# Mutating a minibinder against a Microviridae nonstructural protein

The target is a nonstructural protein from unclassified Microviridae, or possibly one domain of it.

Target sequence: MKLMVFTVYDSAVGAHLQPFFSRSMGEAIRSFQDACNDPQTNFNKHSMDYTLFLLGTFDDAGGVFDTSPPERVSSALELIIKPDSPRTPAPWDADPKIKIGQR

Starting binder, our first template: HLARWERRFVRVLEVSPAELEANRRARAEMHRHREAGELAKVVQIFDEMGEKLLARAEELGVSEEEFNEAMNDFLLAVIRGQ

In silico complex, binder last:
Amino acid sequence: MKLMVFTVYDSAVGAHLQPFFSRSMGEAIRSFQDACNDPQTNFNKHSMDYTLFLLGTFDDAGGVFDTSPPERVSSALELIIKPDSPRTPAPWDADPKIKIGQR
Amino acid sequence: HLARWERRFVRVLEVSPAELEANRRARAEMHRHREAGELAKVVQIFDEMGEKLLARAEELGVSEEEFNEAMNDFLLAVIRGQ
Repeated sequence: MKLMVFTVYDSAVGAHLQPFFSRSMGEAIRSFQDACNDPQTNFNKHSMDYTLFLLGTFDDAGGVFDTSPPERVSSALELIIKPDSPRTPAPWDADPKIKIGQR
Repeated sequence: HLARWERRFVRVLEVSPAELEANRRARAEMHRHREAGELAKVVQIFDEMGEKLLARAEELGVSEEEFNEAMNDFLLAVIRGQ
């Protein structure tokens, strides 16, 4: 099974946060969006500084990474939901094990 | 020639030519929002589209893994402008 590998880059520090994995790109992006819209997080407070990157895939059957140069997916700022833009989570790709923001 | 996400949609989700054209329009709209820095709109359109296709996948007996792979290929095409 191939897992997609993501990081969040903190431009104020100049470092990527701890990588995380997901089978669903949509769920990875949505999890980052949820963090970006939580006013108690640094992702919300400093949204200009955080960017989601895709690094490649990990095949858990072979234990092999297939990586490429980091590919920009979205900044935190681009995922802020404005007051007149409602959002409903998609039930088909929900993954409660996705963890973002760890160093 | 068909893009990777289009081949996956035809083979796995059995979308018709008319449905594939509708999916191409959704991809183009999502890409325009991405270029405009409006990723929240991209997520919204993607979720609505995925809900409809999930019902199709369940009726066809498509596995969760195969469905996720098809939707990943589609979303990557949006991110890459392909």

Every structure and binding outcome here is a computed prediction, and none comes from an experiment.

## Round 1: Leu76 to Phe

Leu76, in the binder's fourth helix, rests against target Met4 and Met25. How would you describe the impact of Leu76 to Phe on binding?

Strongly negative, by prediction. The variant has no reliable placement on the target, so we keep the template. A rigid ring probably fits between these methionines less well than leucine does.

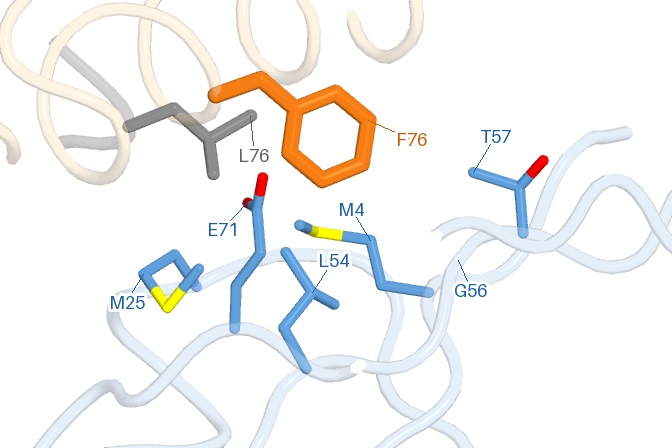
Leu76 to Phe, with the old side chain in gray, the new one in orange, and target residues including Met4, Met25 and Leu54 in blue. Each close-up shows one of several predicted models, with close polar atoms joined by dashes; the text goes by what most predictions agree on, which may be fewer bonds.

## Round 2: Ala40 to Leu, Glu65 to Asp, Leu76 to Phe

Binder Ala40, in helix 3, shares a backbone hydrogen bond with target Glu78, while Glu65, in helix 4, grazes target Met1. With Leu40 and Asp65 accompanying Phe76, is this predicted to be the better binder?

No, it is predicted to be far worse, and no convincing complex forms. Phe76 alone has the same effect, so we learn only that the other mutations fail to rescue it.

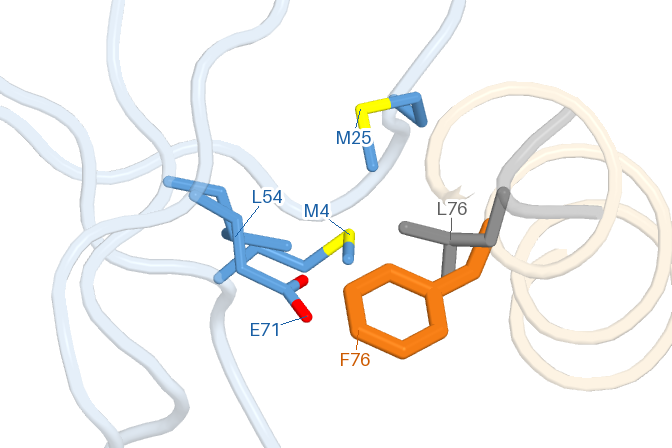
Leu76 to Phe among target Met4, Met25, Leu54 and Glu71.

## Round 3: Gly50 to Ile

Gly50, in binder helix 3, just brushes target Trp92. Where would you sort Gly50 to Ile: stronger binder, weaker binder, or no change?

It is modelled as a much weaker binder, with a pose too uncertain to interpret. A branched, nonpolar side chain may be a poor match for this spot. The template stays.

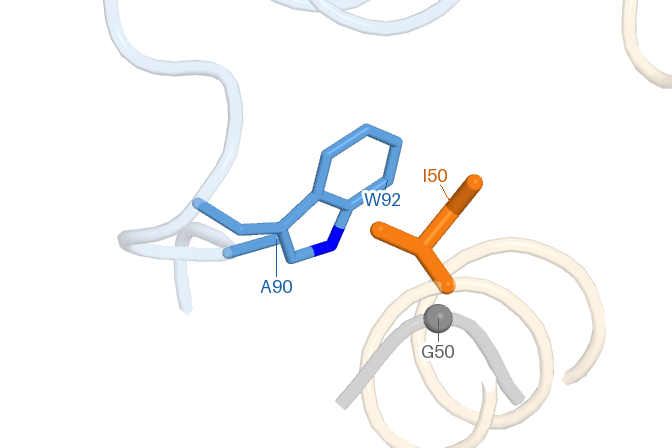
Gly50 to Ile, laid onto the template's pose near target Ala90 and Trp92.

## Round 4: Phe67 to Val

Phe67, in binder helix 4, lies against target Trp92. What does shrinking it to valine do to binding?

It greatly weakens predicted binding, so Phe67 stays. Val67 makes no lasting target contact, and elsewhere binder Arg34 loses its hydrogen bond to target Arg72. Valine is probably too short to cover the tryptophan's broad ring.

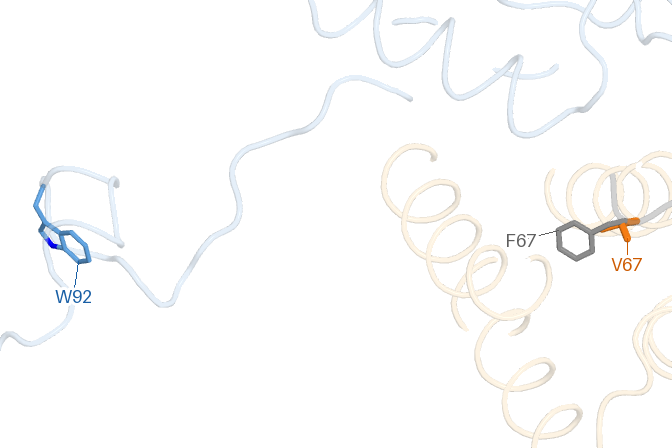
Phe67 to Val beside target Trp92.

## Round 5: Gly50 to Glu

Return to binder Gly50 and its faint contact with target Trp92. What does a glutamate here do to affinity?

It raises predicted affinity greatly, and this variant becomes the template. Glu50 forms a salt bridge with target Arg30, and binder Asp47, already paired with that arginine, now also packs against it. Given the isoleucine result, the likely benefit is a flexible, complementary charge rather than bulk alone.

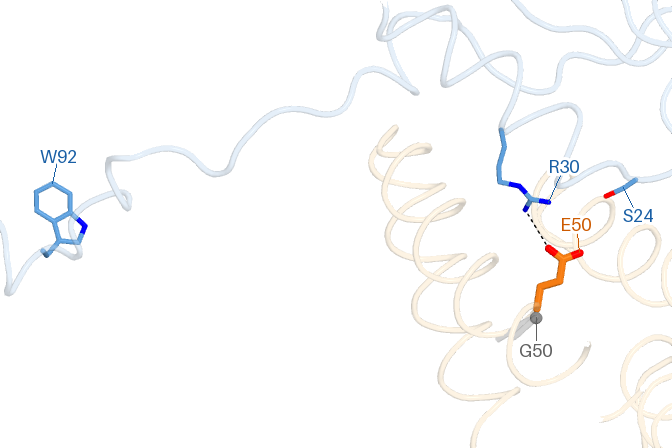
Gly50 to Glu with target Ser24, Arg30 and Trp92.

## Round 6: Leu39 to Lys, Asp47 to Glu, Asn72 to Ile

In binder helix 3, Leu39 leans on target Glu78 and Leu79, and Asp47 pairs with target Arg30. In helix 4, Asn72 touches target Met4 and hydrogen-bonds to the target backbone at Arg23 and Met25. Would you expect these three mutations to loosen the binder's hold?

Yes, the predicted hold loosens sharply, leaving no dependable pose, and the template stands. Isoleucine cannot make asparagine's side-chain hydrogen bonds, which is one plausible cause, but any of the three could contribute.

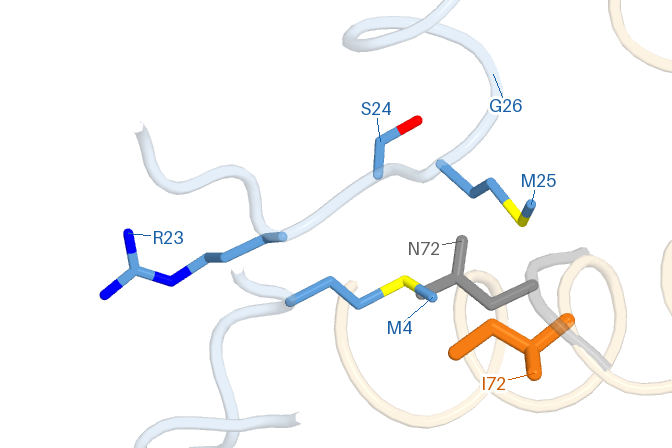
Asn72 to Ile, laid onto the template's pose near target Met4, Arg23 and Met25.

## Round 7: Leu39 to Phe, Glu50 to Asp, Asn72 to His

Binder Leu39 meets target Glu78 and Leu79, Glu50 reaches target Arg30, and Asn72 holds the target backbone. How would you describe the impact of two new rings and a shorter acid?

Very negative, according to the prediction, which cannot place the binder with confidence. Aspartate might fall short of the arginine, or either ring might crowd its site. We cannot separate these possibilities, and we keep none of the mutations.

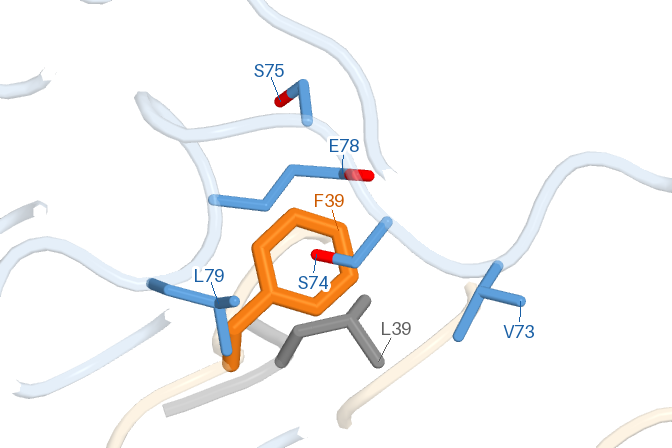
Leu39 to Phe, laid onto the template's pose near target Ser74, Glu78 and Leu79.

## Round 8: Gly37 to Arg

Gly37 sits in the loop between binder helices 2 and 3, skimming target Glu78. Is the arginine variant predicted to be the better binder?

No, it is predicted to be much worse, with no trustworthy bound arrangement, so Gly37 remains. Despite the nearby negative charge, the turn may need a backbone shape that glycine adopts more easily than arginine.

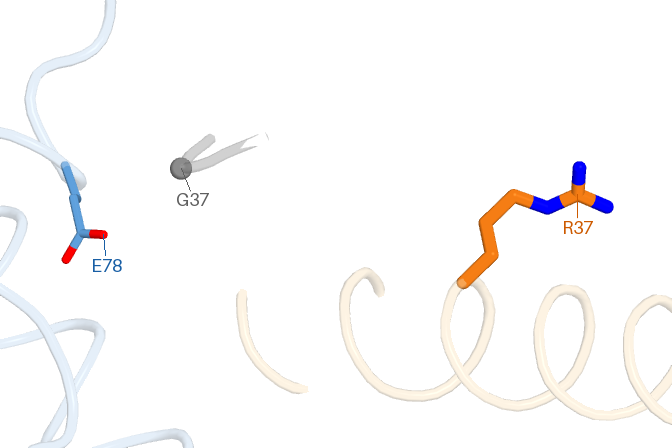
Gly37 to Arg, laid onto the template's pose beside target Glu78.

## Round 9: Leu39 to Met

Binder Leu39 contacts target Glu78 and Leu79 and shares a backbone hydrogen bond with the former. Which bin suits Leu39 to Met: stronger, weaker, or no change?

Stronger, as modelled, and Met39 joins the template. It keeps those contacts and adds target Ser74, while binder Arg34 regains a hydrogen bond to target Arg72 that was lost in round 5. A flexible, unbranched side chain probably follows this surface more closely.

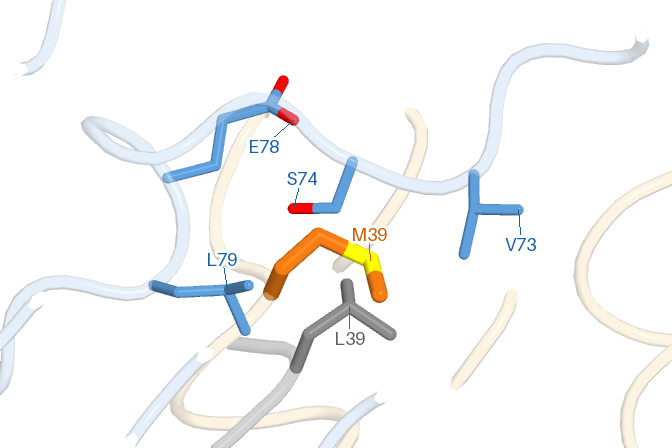
Leu39 to Met with target Val73, Ser74, Glu78 and Leu79.

## Round 10: Ala40 to Asn, Glu65 to Gln, Leu75 to Met

Binder Ala40 now touches target Leu79 as well as bonding to Glu78. In helix 4, Glu65 rests on target Met1 and Leu75 on target Met25. What do these mutations do to binding?

They weaken predicted binding and are dropped. Asn40 keeps alanine's contacts, Met75 adds target Ile29, and Gln65 lets go of target Met1. That loss may matter, but the contacts do not identify a cause.

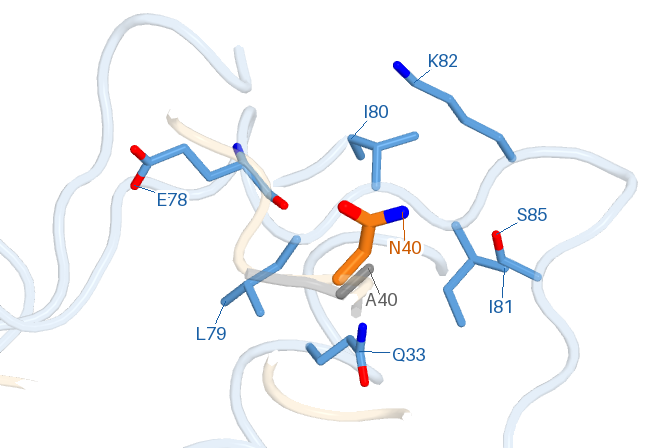
Ala40 to Asn amid target residues including Gln33, Glu78 and Leu79.

## Round 11: Arg25 to Gln

Arg25, in binder helix 2, has no persistent contact with the target. What does Arg25 to Gln do to affinity?

Nothing meaningful: computed affinity holds steady, and we keep Arg25. Glutamine finds no partner either, which probably explains why removing the charge matters so little in this pose.

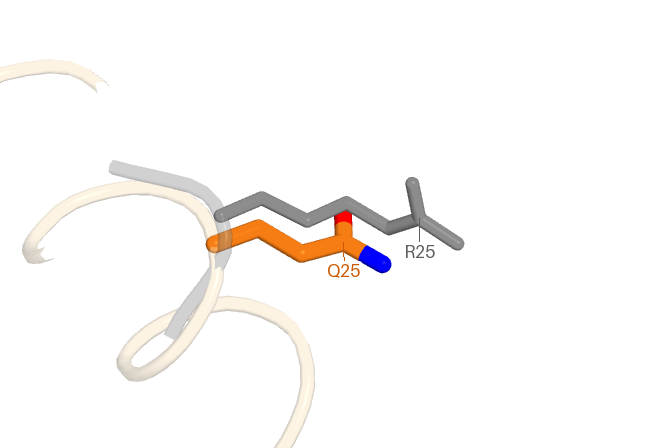
Arg25 to Gln, with no target residue near enough to draw.

## Round 12: Asn68 to Glu

Asn68, in binder helix 4, lightly touches target Arg23 and Ser24. Would you expect glutamate to loosen the hold?

No, the predicted hold is about the same, and the template is unchanged. Glu68 does settle against target Arg23 and form a salt bridge. The attraction may only repay the cost of drawing both charges out of water.

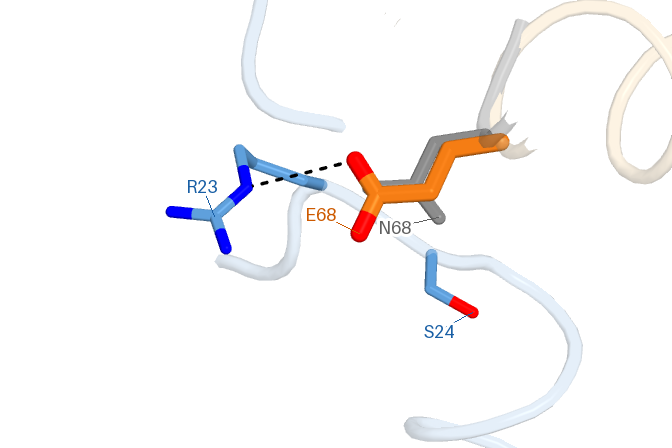
Asn68 to Glu beside target Arg23 and Ser24.

## Round 13: Glu19 to Met, Ala22 to Leu, Glu29 to Gln

These three residues lie along binder helix 2, and none steadily engages the target. How would you describe the impact of mutating them together?

Positive, by prediction, and all three enter the template. The pose shifts: Met19 meets target Ile98, Leu22 rests on target Pro91, and Gln29 hydrogen-bonds to the backbone of target Pro89. Binder Arg25 and Ala26 also reach target Pro91, with Ala26 touching target Trp92 too. A less acidic, more nonpolar helix face probably suits this proline-rich stretch, although no single mutation can take the credit.

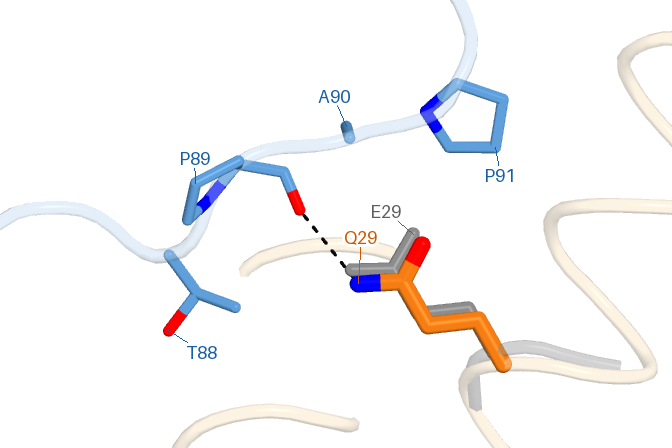
Glu29 to Gln near target Thr88, Pro89, Ala90 and Pro91, with the old binder laid onto the new pose.

## Round 14: Met19 to Asp

Binder Met19 now lies against target Ile98. Is the aspartate variant predicted to be the better binder?

No, it is predicted to be comparable, so Met19 stays. Asp19 hardly reaches the isoleucine, which suggests that this contact is dispensable and that the previous gain does not depend on methionine itself.

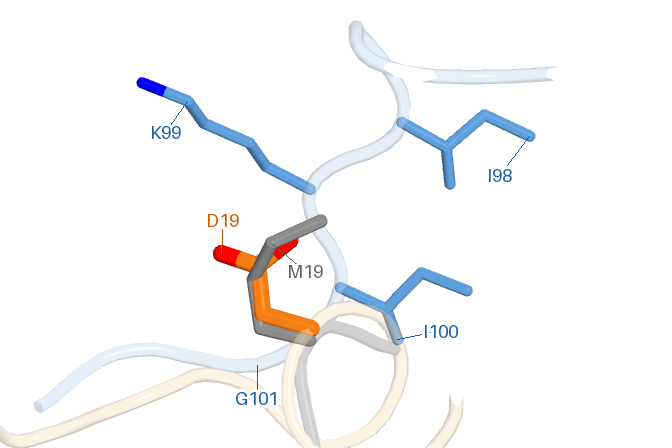
Met19 to Asp with target Ile98, Lys99, Ile100 and Gly101.

## Round 15: Arg34 to Glu, Glu38 to Lys, Leu75 to Lys

Arg34, in binder helix 2, bonds to the backbone of target Arg72 despite their like charges. Binder Glu38, in the loop, grazes target Glu78, and Leu75 covers target Met25. Would you file this variant under stronger, weaker, or no change?

Much weaker, as computed, so the template holds. Lys38 gains a salt bridge to target Glu78, but Glu34 loses touch with the target, and helix 2 gives up several contacts around target Pro91. Lys75 lies against target Met25 and Gly26, where a charge is probably unwelcome. The blame could be shared.

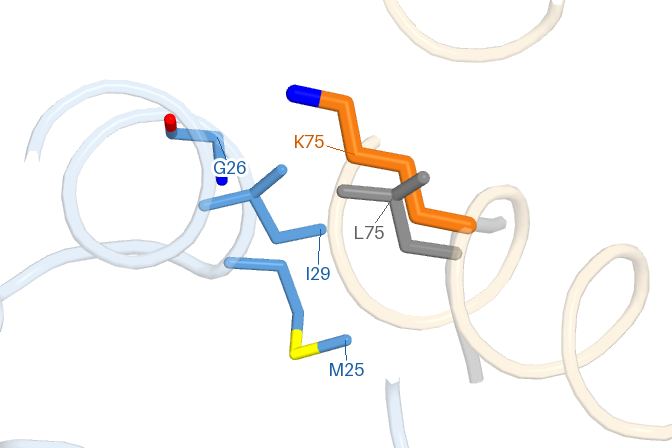
Leu75 to Lys with target Met25, Gly26 and Ile29.

## Round 16: Arg34 to Tyr

Binder Arg34 both hydrogen-bonds to target Arg72 and brings a like charge near it. What does tyrosine do to binding?

Nothing notable is predicted, and Arg34 remains. Tyr34 bonds to the target backbone at Arg72 and Val73, while binder Val43 loses target Gln33. The repulsion between the arginines may therefore be only a minor burden.

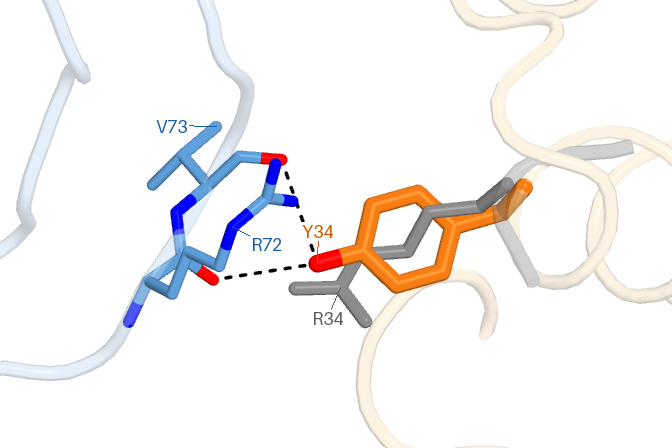
Arg34 to Tyr beside target Arg72 and Val73.

## Round 17: Ala26 to Met, Arg34 to Leu, Glu48 to Trp

Binder Ala26 touches target Pro91 and Trp92, and Arg34 bonds to target Arg72. Glu48, in binder helix 3, forms a salt bridge with target Arg87 and a hydrogen bond with target Trp92. What do these mutations do to affinity?

They lower expected affinity and are set aside. Met26 keeps alanine's partners, Leu34 only brushes target Val73, and Trp48 spreads across target Arg87 through Ala90 and Trp92. The added packing probably fails to repay the lost polar bonds, though no mutation is tested alone.

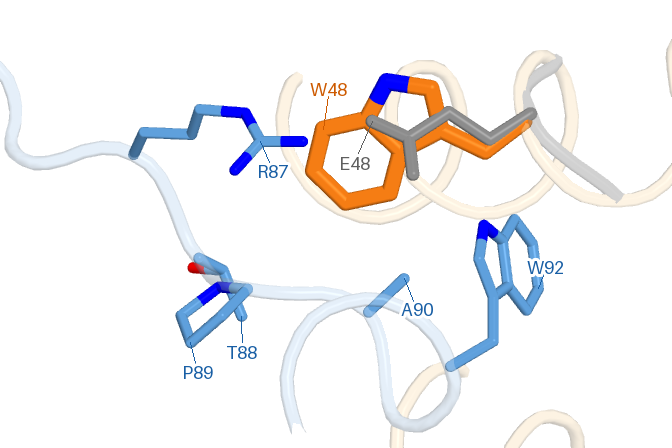
Glu48 to Trp with target Arg87, Thr88, Pro89, Ala90 and Trp92.

## Round 18: Val43 to Ile

Val43, in binder helix 3, sits against target Gln33. Would you expect isoleucine to loosen the hold?

No, the modelled hold is essentially unchanged, and we keep valine. Ile43 contacts target Ile29 instead, apparently trading one small contact for another of similar value.

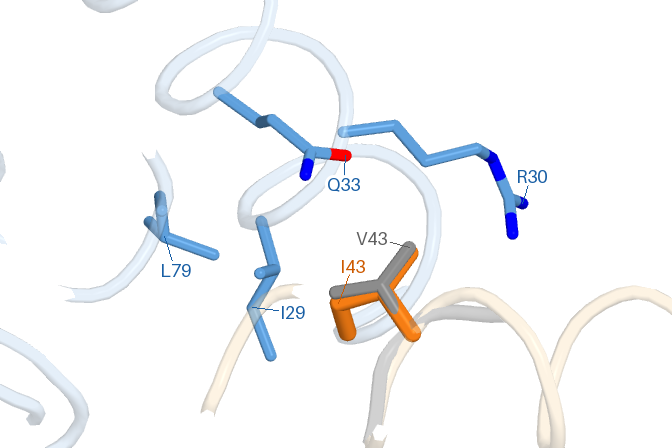
Val43 to Ile among target Ile29, Arg30, Gln33 and Leu79.

## What this target wants from a binder

The best design is the round 13 template, predicted to bind far better than the start. It carries Glu19 to Met, Ala22 to Leu, Glu29 to Gln, Leu39 to Met and Gly50 to Glu.

Final binder: HLARWERRFVRVLEVSPAMLELNRRARAQMHRHREAGEMAKVVQIFDEMEEKLLARAEELGVSEEEFNEAMNDFLLAVIRGQ

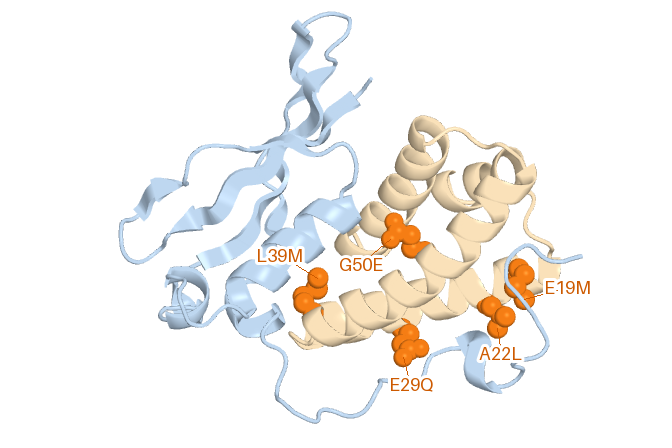
The whole final complex, with the target in pale blue, the binder in pale orange, and side chains that differ from the start as orange spheres.

The predictions most clearly favor glutamate at binder position 50, joining Asp47 at target Arg30. They also favor flexible, nonpolar methionine at 39 against target Ser74, Glu78 and Leu79, and leucine at 76 against target Met4 and Met25. Binder Asn72, Leu75 and Glu48 look worth preserving for their backbone bonds, nonpolar packing and salt bridge, respectively, although that evidence comes from combined mutations.

Around target Pro89 to Trp92, the predictions favor a less acidic helix 2 face, with nonpolar Leu22 and hydrogen-bonding Gln29. Target Trp92 appears to need cover, supplied by binder Phe46 and Phe67 in the starting pose and by Ala26, Ile45, Glu48, Met49 and Lys52 in the final one.

In the templates where they are tested, binder Phe76, Ile50, Val67 and Arg37 each carry a large predicted penalty and are best avoided. Positions 19, 25, 34, 43 and 68 tolerate the single mutations tried, but an extra salt bridge or hydrogen bond there does not by itself improve predicted binding.